Single-residue changes in a minibinder against ribosomal protein bS16

The target is small ribosomal subunit protein bS16 from Chloroflexus aggregans.

Target sequence: MVKIRLRRTGKTKQPSYRIVVADSRSPRDGKFIETIGYYLPTRQPKVLEVNADRARYWLGVGAQPTDVVVKLLKRVNILDEQGKVVAES

Starting minibinder sequence: SNFITINANDLEEDGFLAEIMTLAYLEYAKEVKEEGEETEEAKEEARQMKKDAKKLMKEYLEAKAQ

This is the structural model for those sequences.
């Protein structure tokens, strides 16, 4: 099963997070398939960036976002309130 | 290409990002426990995520109180 999850990267005092696509059978800190976004909580302003085309592609082929990623994708209007992929309208 | 960027320039976005970090920590900690493999690396990562979440929430609450 392919999942979309947040992965912490960066230094202990300068954290950064990536939104990654990974096989759920892979170790948590192991290889991932693709990075489709990032979250920089220590920047000013704080930044969340999502590659909508890549997110839509992976969702369309059945990748399963974790609960936190679902909230991110809803905020950027890639998923609707019911968790379905929003068609461009 | 179709990048969507959120820059947290107001209190609503700060609150959203603080909530996201809290949920990310809780989700990761649950996954580590359920997989039954609590390596030292996994414990350290969970601890760092918890610190990240607490710092962001504190910053948000302080900004909101102003």
């Amino acid at each position: 099963m392919v999942k979309i999850r947040l992965r912490r990267t960066g230094k202990t005092k300068q954290p950064s997070y990536r939104i990654v696509v990974a096989d759920s059978r892979s170790p948590r800190d192991g290889k991932f398939i693709e990075t489709i976004g990032y979250y920089l909580p220590t920047r000013q302003p704080k930044v969340l960036e999502v590659n909508a085309d890549r997110a839509r592609y992976w969702l369309g082929v059945g990748a399963q976002p974790t609960d936190v990623v679902v909230k991110l994708l809803k905020r950027v209007n890639i998923l609707d309130e019911q968790g379905k992929v929003v068609a461009e309208s | 290409s179709n990048f969507i960027t959120i820059n947290a320039n107001d209190l609503e976005e700060d609150g959203f990002l603080a909530e996201i970090m809290t949920l990310a920590y809780l989700e990761y900690a649950k996954e580590v426990k359920e997989e039954g493999e609590e390596t030292e690396e996994a414990k350290e990562e969970a601890r760092q995520m918890k610190k990240d979440a607490k710092k962001l929430m504190k910053e948000y609450l302080e900004a909101k109180a102003q």

All structures and effects on binding reported here come from computation, and none has been measured in an experiment.

The first mutant, p.Phe16Tyr in the binder's first helix, is predicted to be neutral. Phe16 rests against target Leu72 and Arg75. Tyrosine keeps the Arg75 contact but exchanges Leu72 for a hydrogen bond to the backbone of target Lys71, apparently an even trade. The starting design remains the incumbent, the best design so far.

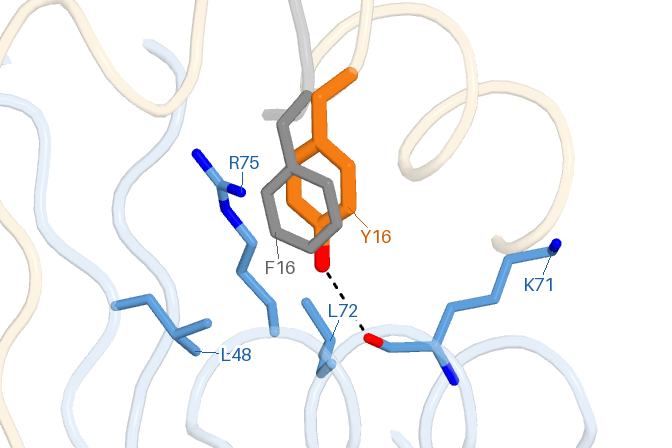
The p.Phe16Tyr change, with the old side chain in gray, the new one in orange and target Leu48, Lys71, Leu72 and Arg75 in blue. Only one of the repeated predictions is pictured each time, with dashes for its possible hydrogen bonds; some don't hold up in repeat predictions, and the text doesn't count them.

In the same helix, p.Leu23Met is expected to leave affinity about the same and is not retained. Both side chains lie against target Val68 and Lys71, and the longer methionine also reaches Asp67, without evident benefit.

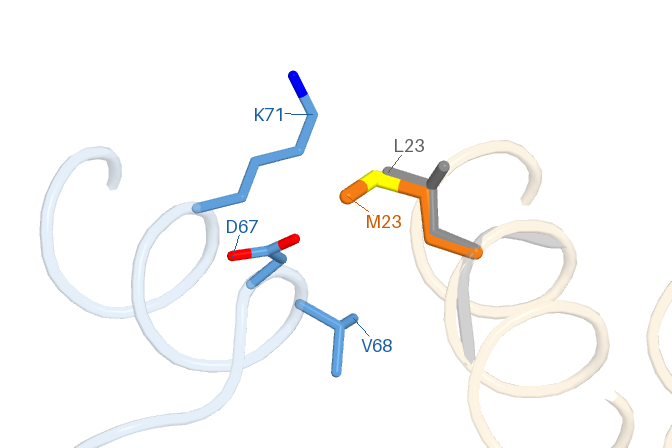
The p.Leu23Met change beside target Asp67, Val68 and Lys71.

The change p.Leu56Met, in the second helix, ties with the incumbent by the score and is set aside. Methionine preserves leucine's contacts with target Pro41 and Lys46 and adds Tyr39, so either hydrophobic residue seems adequate.

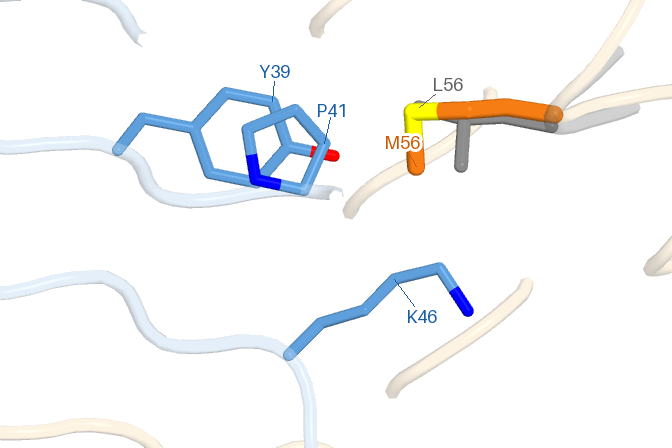
The p.Leu56Met change with target Tyr39, Pro41 and Lys46.

Shortening a first-helix side chain with p.Met21Ala is predicted to be neutral, and methionine stays. Contact with target Tyr17 nearly vanishes, while binder Met49 and Leu56 lose target Tyr17 and Lys46, respectively. A new hydrogen bond and packing between binder Tyr28 and target Asp29 may compensate.

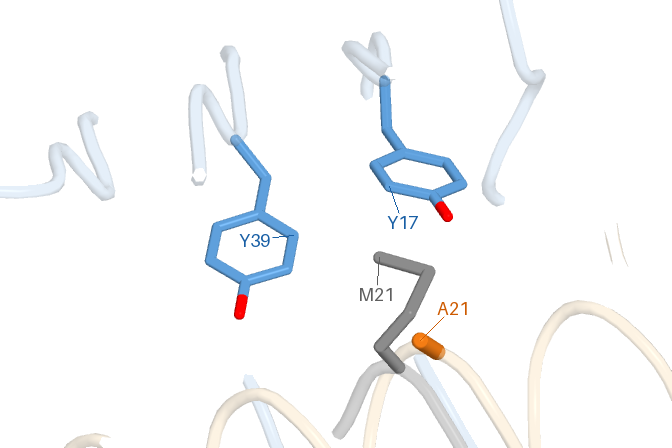
The p.Met21Ala change with target Tyr17 and Tyr39.

One helical turn away, p.Ala24Trp is neither favored nor disfavored by the calculation and is not adopted. Alanine only grazes target Leu6 and Val68, whereas the large indole ring engages both, along with Tyr17. However, binder Glu27 loses its hydrogen bonds to the backbone of target Asp67 and Val68, which may cancel the gain.

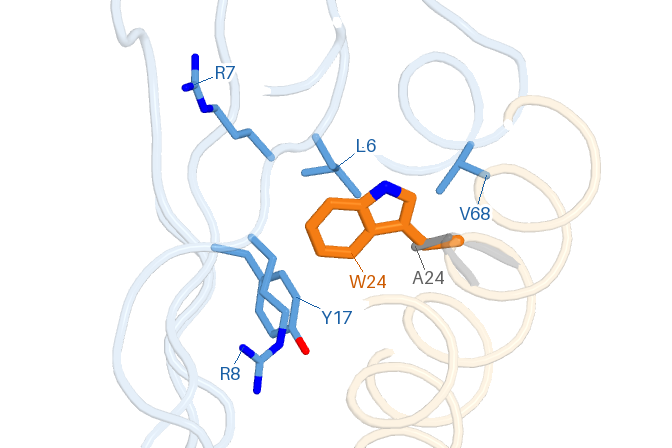
The p.Ala24Trp change among target Leu6, Arg7, Arg8, Tyr17 and Val68.

In the binder's strand, p.Thr5Val is expected to reduce affinity and is discarded. Threonine lightly brushes target Val47, Leu48 and Glu49, and valine only Leu48. Elsewhere, binder Tyr28 gains a hydrogen bond to target Arg28, but the binder loses Asn7's contact with target Pro45, Asp14's salt bridge to target Lys46 and Leu17's backbone hydrogen bond to target Tyr39. The cost therefore seems indirect.

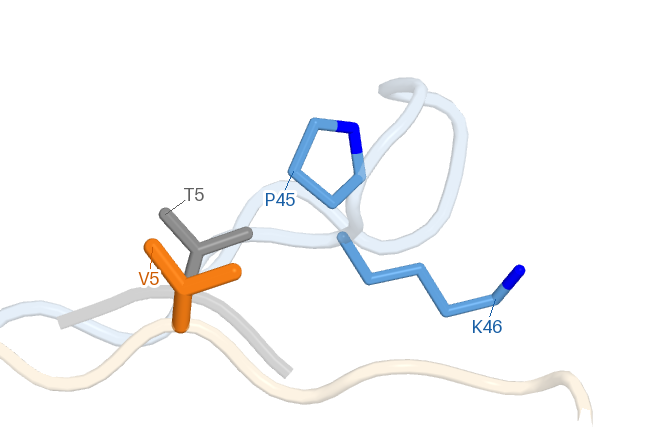
The p.Thr5Val change near target Pro45 and Lys46, with the old binder superimposed on the new pose.

The loop change p.Glu37Gln is predicted to be neutral and is not kept. Either residue makes only marginal contact with target Arg28, and a new salt bridge from binder Glu31 to that arginine brings no apparent advantage.

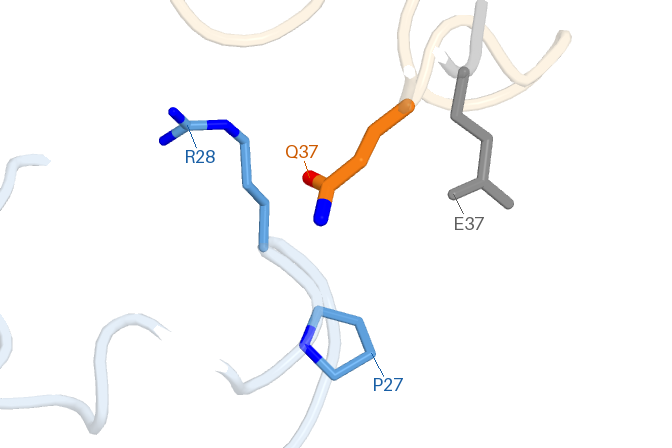
The p.Glu37Gln change near target Pro27 and Arg28.

Back in the first helix, p.Leu17Met is expected to enhance affinity. Like leucine, methionine contacts target Tyr39 and Lys46 and hydrogen-bonds through its backbone to Tyr39, but it also reaches target Val47 and Leu48. Its longer, unbranched side chain probably fits better against this target strand. Binder Met21 also gains a backbone hydrogen bond to Tyr39. These gains appear to outweigh the loss of binder Ile6's contacts with target Leu48 and Val76, and of binder Glu27's bond to the target Val68 backbone. This mutant becomes the incumbent.

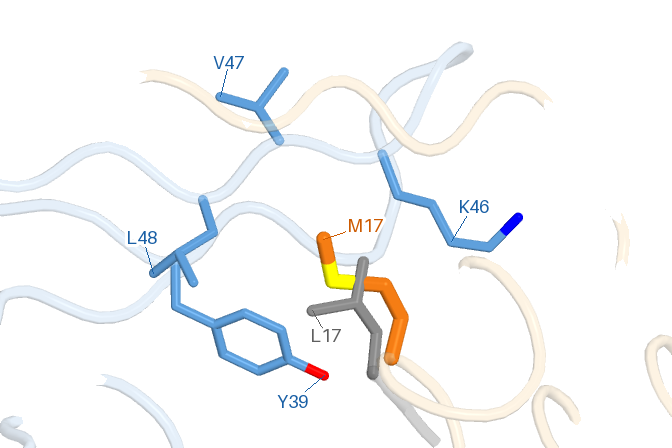
The p.Leu17Met change with target Tyr39, Lys46, Val47 and Leu48.

On this background, p.Phe16Asp is predicted to be strongly deleterious and is rejected. Aspartate forms a salt bridge with target Arg75 but gives up the ring's packing against Leu72 and Arg75. Binder Met17 also loses target Val47 and Leu48, and binder Ile20 loses target Val68. Since tyrosine is tolerated, position 16 likely needs aromatic or similar bulk, which a charge pair does not replace.

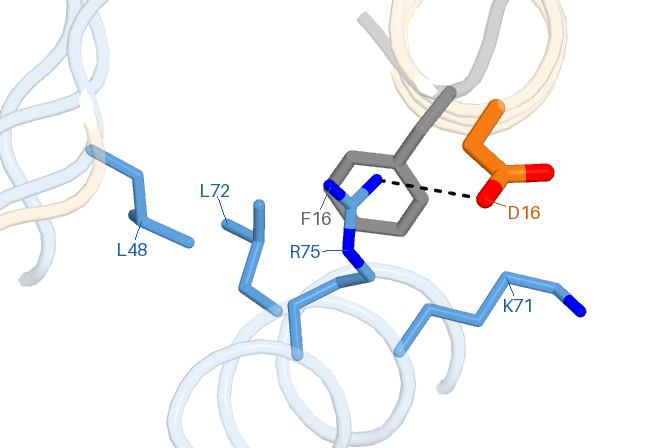
The p.Phe16Asp change with target Leu48, Lys71, Leu72 and Arg75.

The p.Met21Phe mutant is inferior by the score, and the incumbent stands. Phenylalanine keeps methionine's contact with target Pro41 and spreads onto Pro15, Tyr17 and Tyr39. Yet binder residues 17 and 21 both lose their backbone hydrogen bonds to Tyr39, and Met17 leaves target Val47 and Leu48. The rigid ring may gain its contacts at the expense of more useful ones.

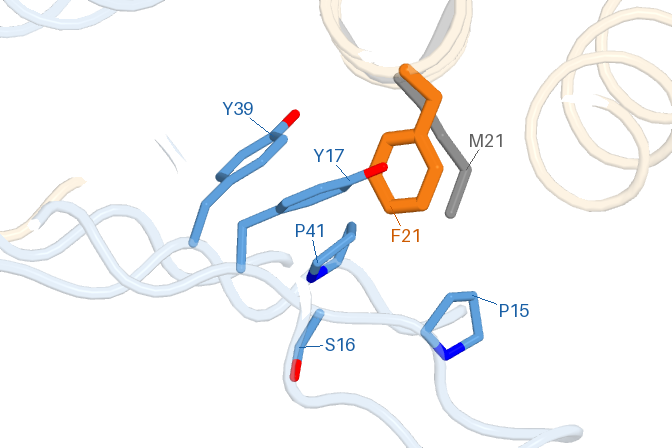
The p.Met21Phe change among target Pro15, Ser16, Tyr17, Tyr39 and Pro41.

The change p.Met17Glu is disfavored by the calculation, so Met17 stays. Glutamate forms a salt bridge with target Lys46 but abandons Tyr39, Val47 and Leu48. The salt bridges from binder Glu13 to target Arg75 and from binder Asp14 to Lys46 also disappear. A carboxylate probably suits this largely nonpolar patch poorly and may compete with Asp14 for the lysine.

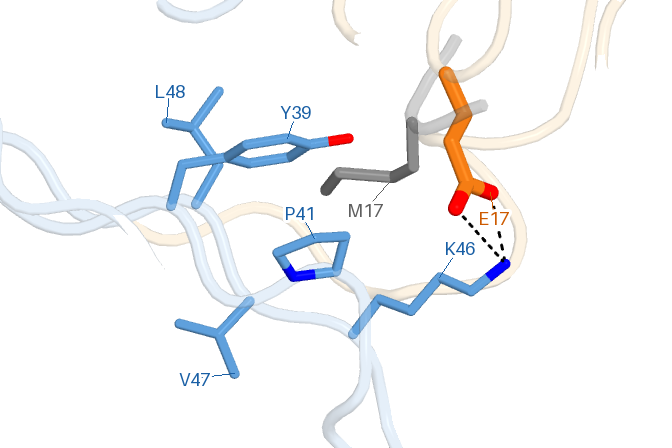
The p.Met17Glu change with target Tyr39, Pro41, Lys46, Val47 and Leu48.

In the loop after the binder's strand, p.Ala8Leu is expected to reduce affinity and is dropped. Both residues touch target Lys46 and share a main-chain hydrogen bond with it. Binder Met17, however, loses target Val47 and Leu48, suggesting that the added bulk disturbs the methionine's fit.

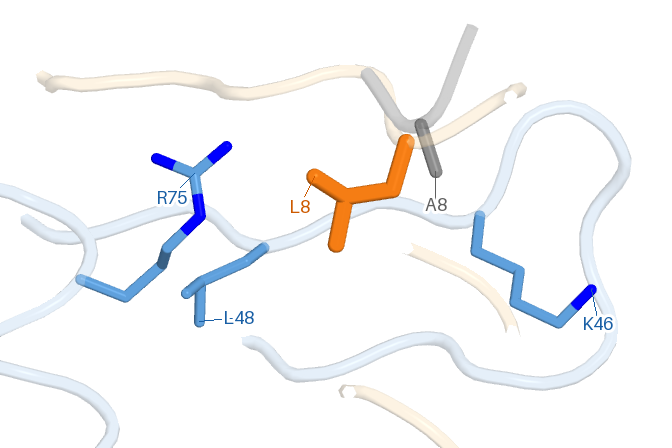
The p.Ala8Leu change with target Lys46, Leu48 and Arg75.

At the binder's N terminus, p.Ser1Phe is predicted to be deleterious and is not retained. Serine skims target Asp53, while phenylalanine finds no stable partner on the target. Binder Ile6 regains target Leu48, so the contacts do not explain the decline.

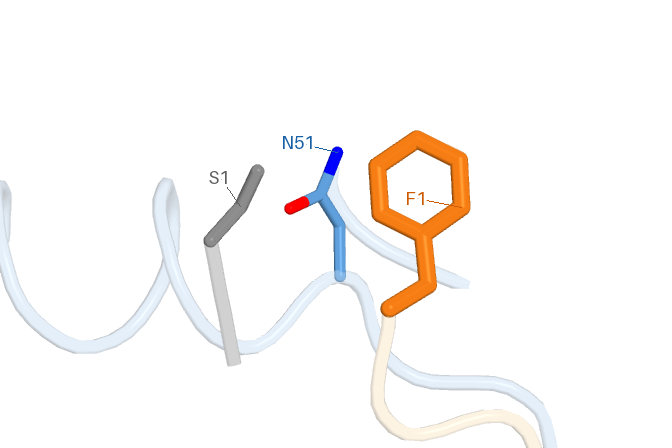
The p.Ser1Phe change near target Asn51, with the old binder overlaid on the new pose.

At the same position, p.Ser1Tyr is also inferior by the score, leaving serine in place. Tyrosine likewise makes no lasting target contact, and binder Glu45 comes near the like-charged target Asp29. Both terminal mutants suggest that an aromatic ring is unhelpful here, although the reason is unclear.

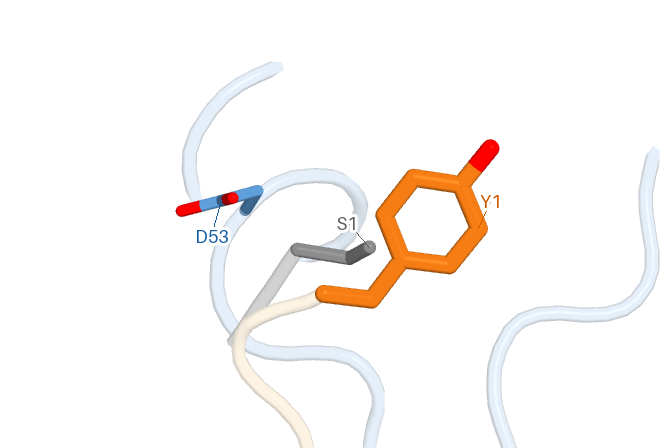
The p.Ser1Tyr change near target Asp53.

The strand change p.Asn7Tyr is predicted to be beneficial. Asparagine contacts only target Pro45, whereas tyrosine covers both Pro45 and Val47, plausibly because its broad ring suits these nonpolar side chains. Binder Glu27 also recovers its hydrogen bond to the target Val68 backbone. This mutant, carrying Tyr7 and Met17, becomes the incumbent.

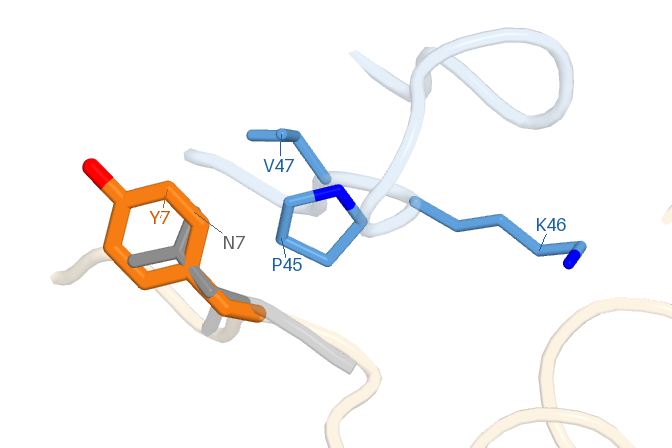
The p.Asn7Tyr change with target Pro45, Lys46 and Val47.

In the first helix, p.Glu27Asp is disfavored by the calculation and is discarded. Aspartate preserves the hydrogen bonds to target Thr66 and to the backbone of Asp67 and Val68. It no longer packs against Thr66, however, and its charge sits close to that of Asp67, while binder Ile4 loses target Ile78. Glutamate's extra methylene may allow the same bonds with better packing and less repulsion.

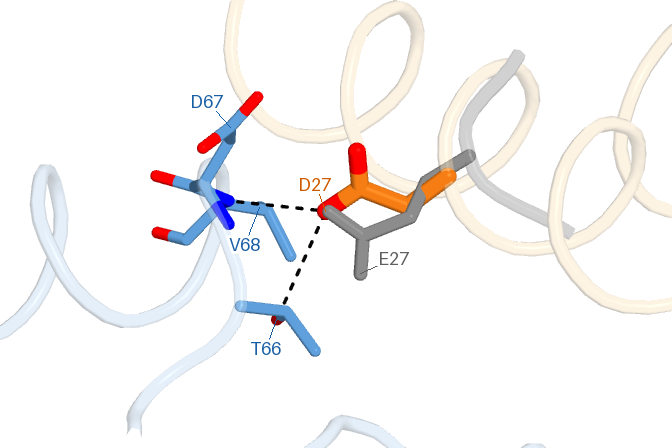
The p.Glu27Asp change with target Thr66, Asp67 and Val68.

The strand change p.Phe3His is expected to have little effect on affinity and is not adopted. Both rings lie against target Glu49 and Asn51, which seem to accept either flat side chain.

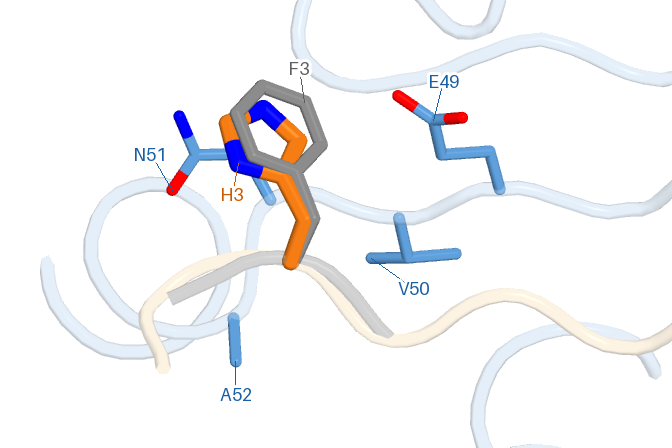
The p.Phe3His change with target Glu49, Val50, Asn51 and Ala52.

The best design overall combines p.Asn7Tyr and p.Leu17Met. It is far superior to the starting design by the score, and its interface is predicted with confidence.

Final sequence: SNFITIYANDLEEDGFMAEIMTLAYLEYAKEVKEEGEETEEAKEEARQMKKDAKKLMKEYLEAKAQ

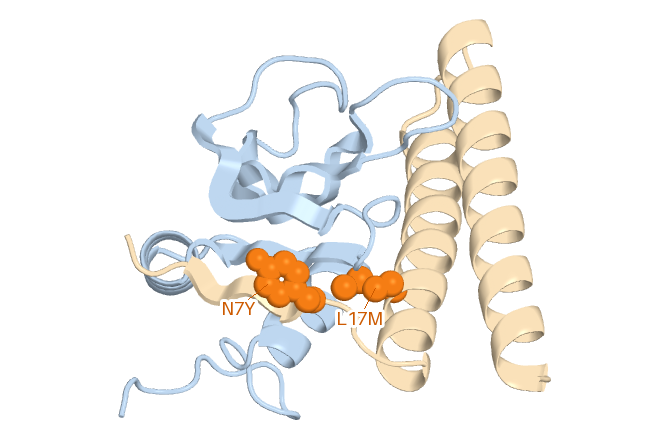
The final complex, with the target in pale blue, the binder in pale orange and the changed side chains, Tyr7 and Met17, as orange spheres.

Against this target, the predictions favor a binder that pairs its backbone, through residues 2, 4, 6 and 8, with target Ala52, Val50, Leu48 and Lys46, and covers the adjoining nonpolar surface. That surface is best served by an aromatic ring at binder position 7, over target Pro45 and Val47, and a flexible hydrophobic side chain at 17, reaching target Tyr39, Val47 and Leu48. The calculation also prefers an aromatic residue at binder position 16, against target Arg75, and glutamate over aspartate at 27, beside target Thr66 to Val68. Acidic binder residues complete the modelled interface through salt bridges to target Arg8, Arg28, Lys46 and Arg75, although no mutant tests those residues directly.

The predictions argue against acidic residues at binder positions 16 and 17, leucine at 8, phenylalanine at 21, valine at 5 and aromatic residues at 1. Extra contacts at 23, 24 and 56 bring no computed gain, and every mutant that pulls residue 17 away from target Val47 and Leu48 is disfavored.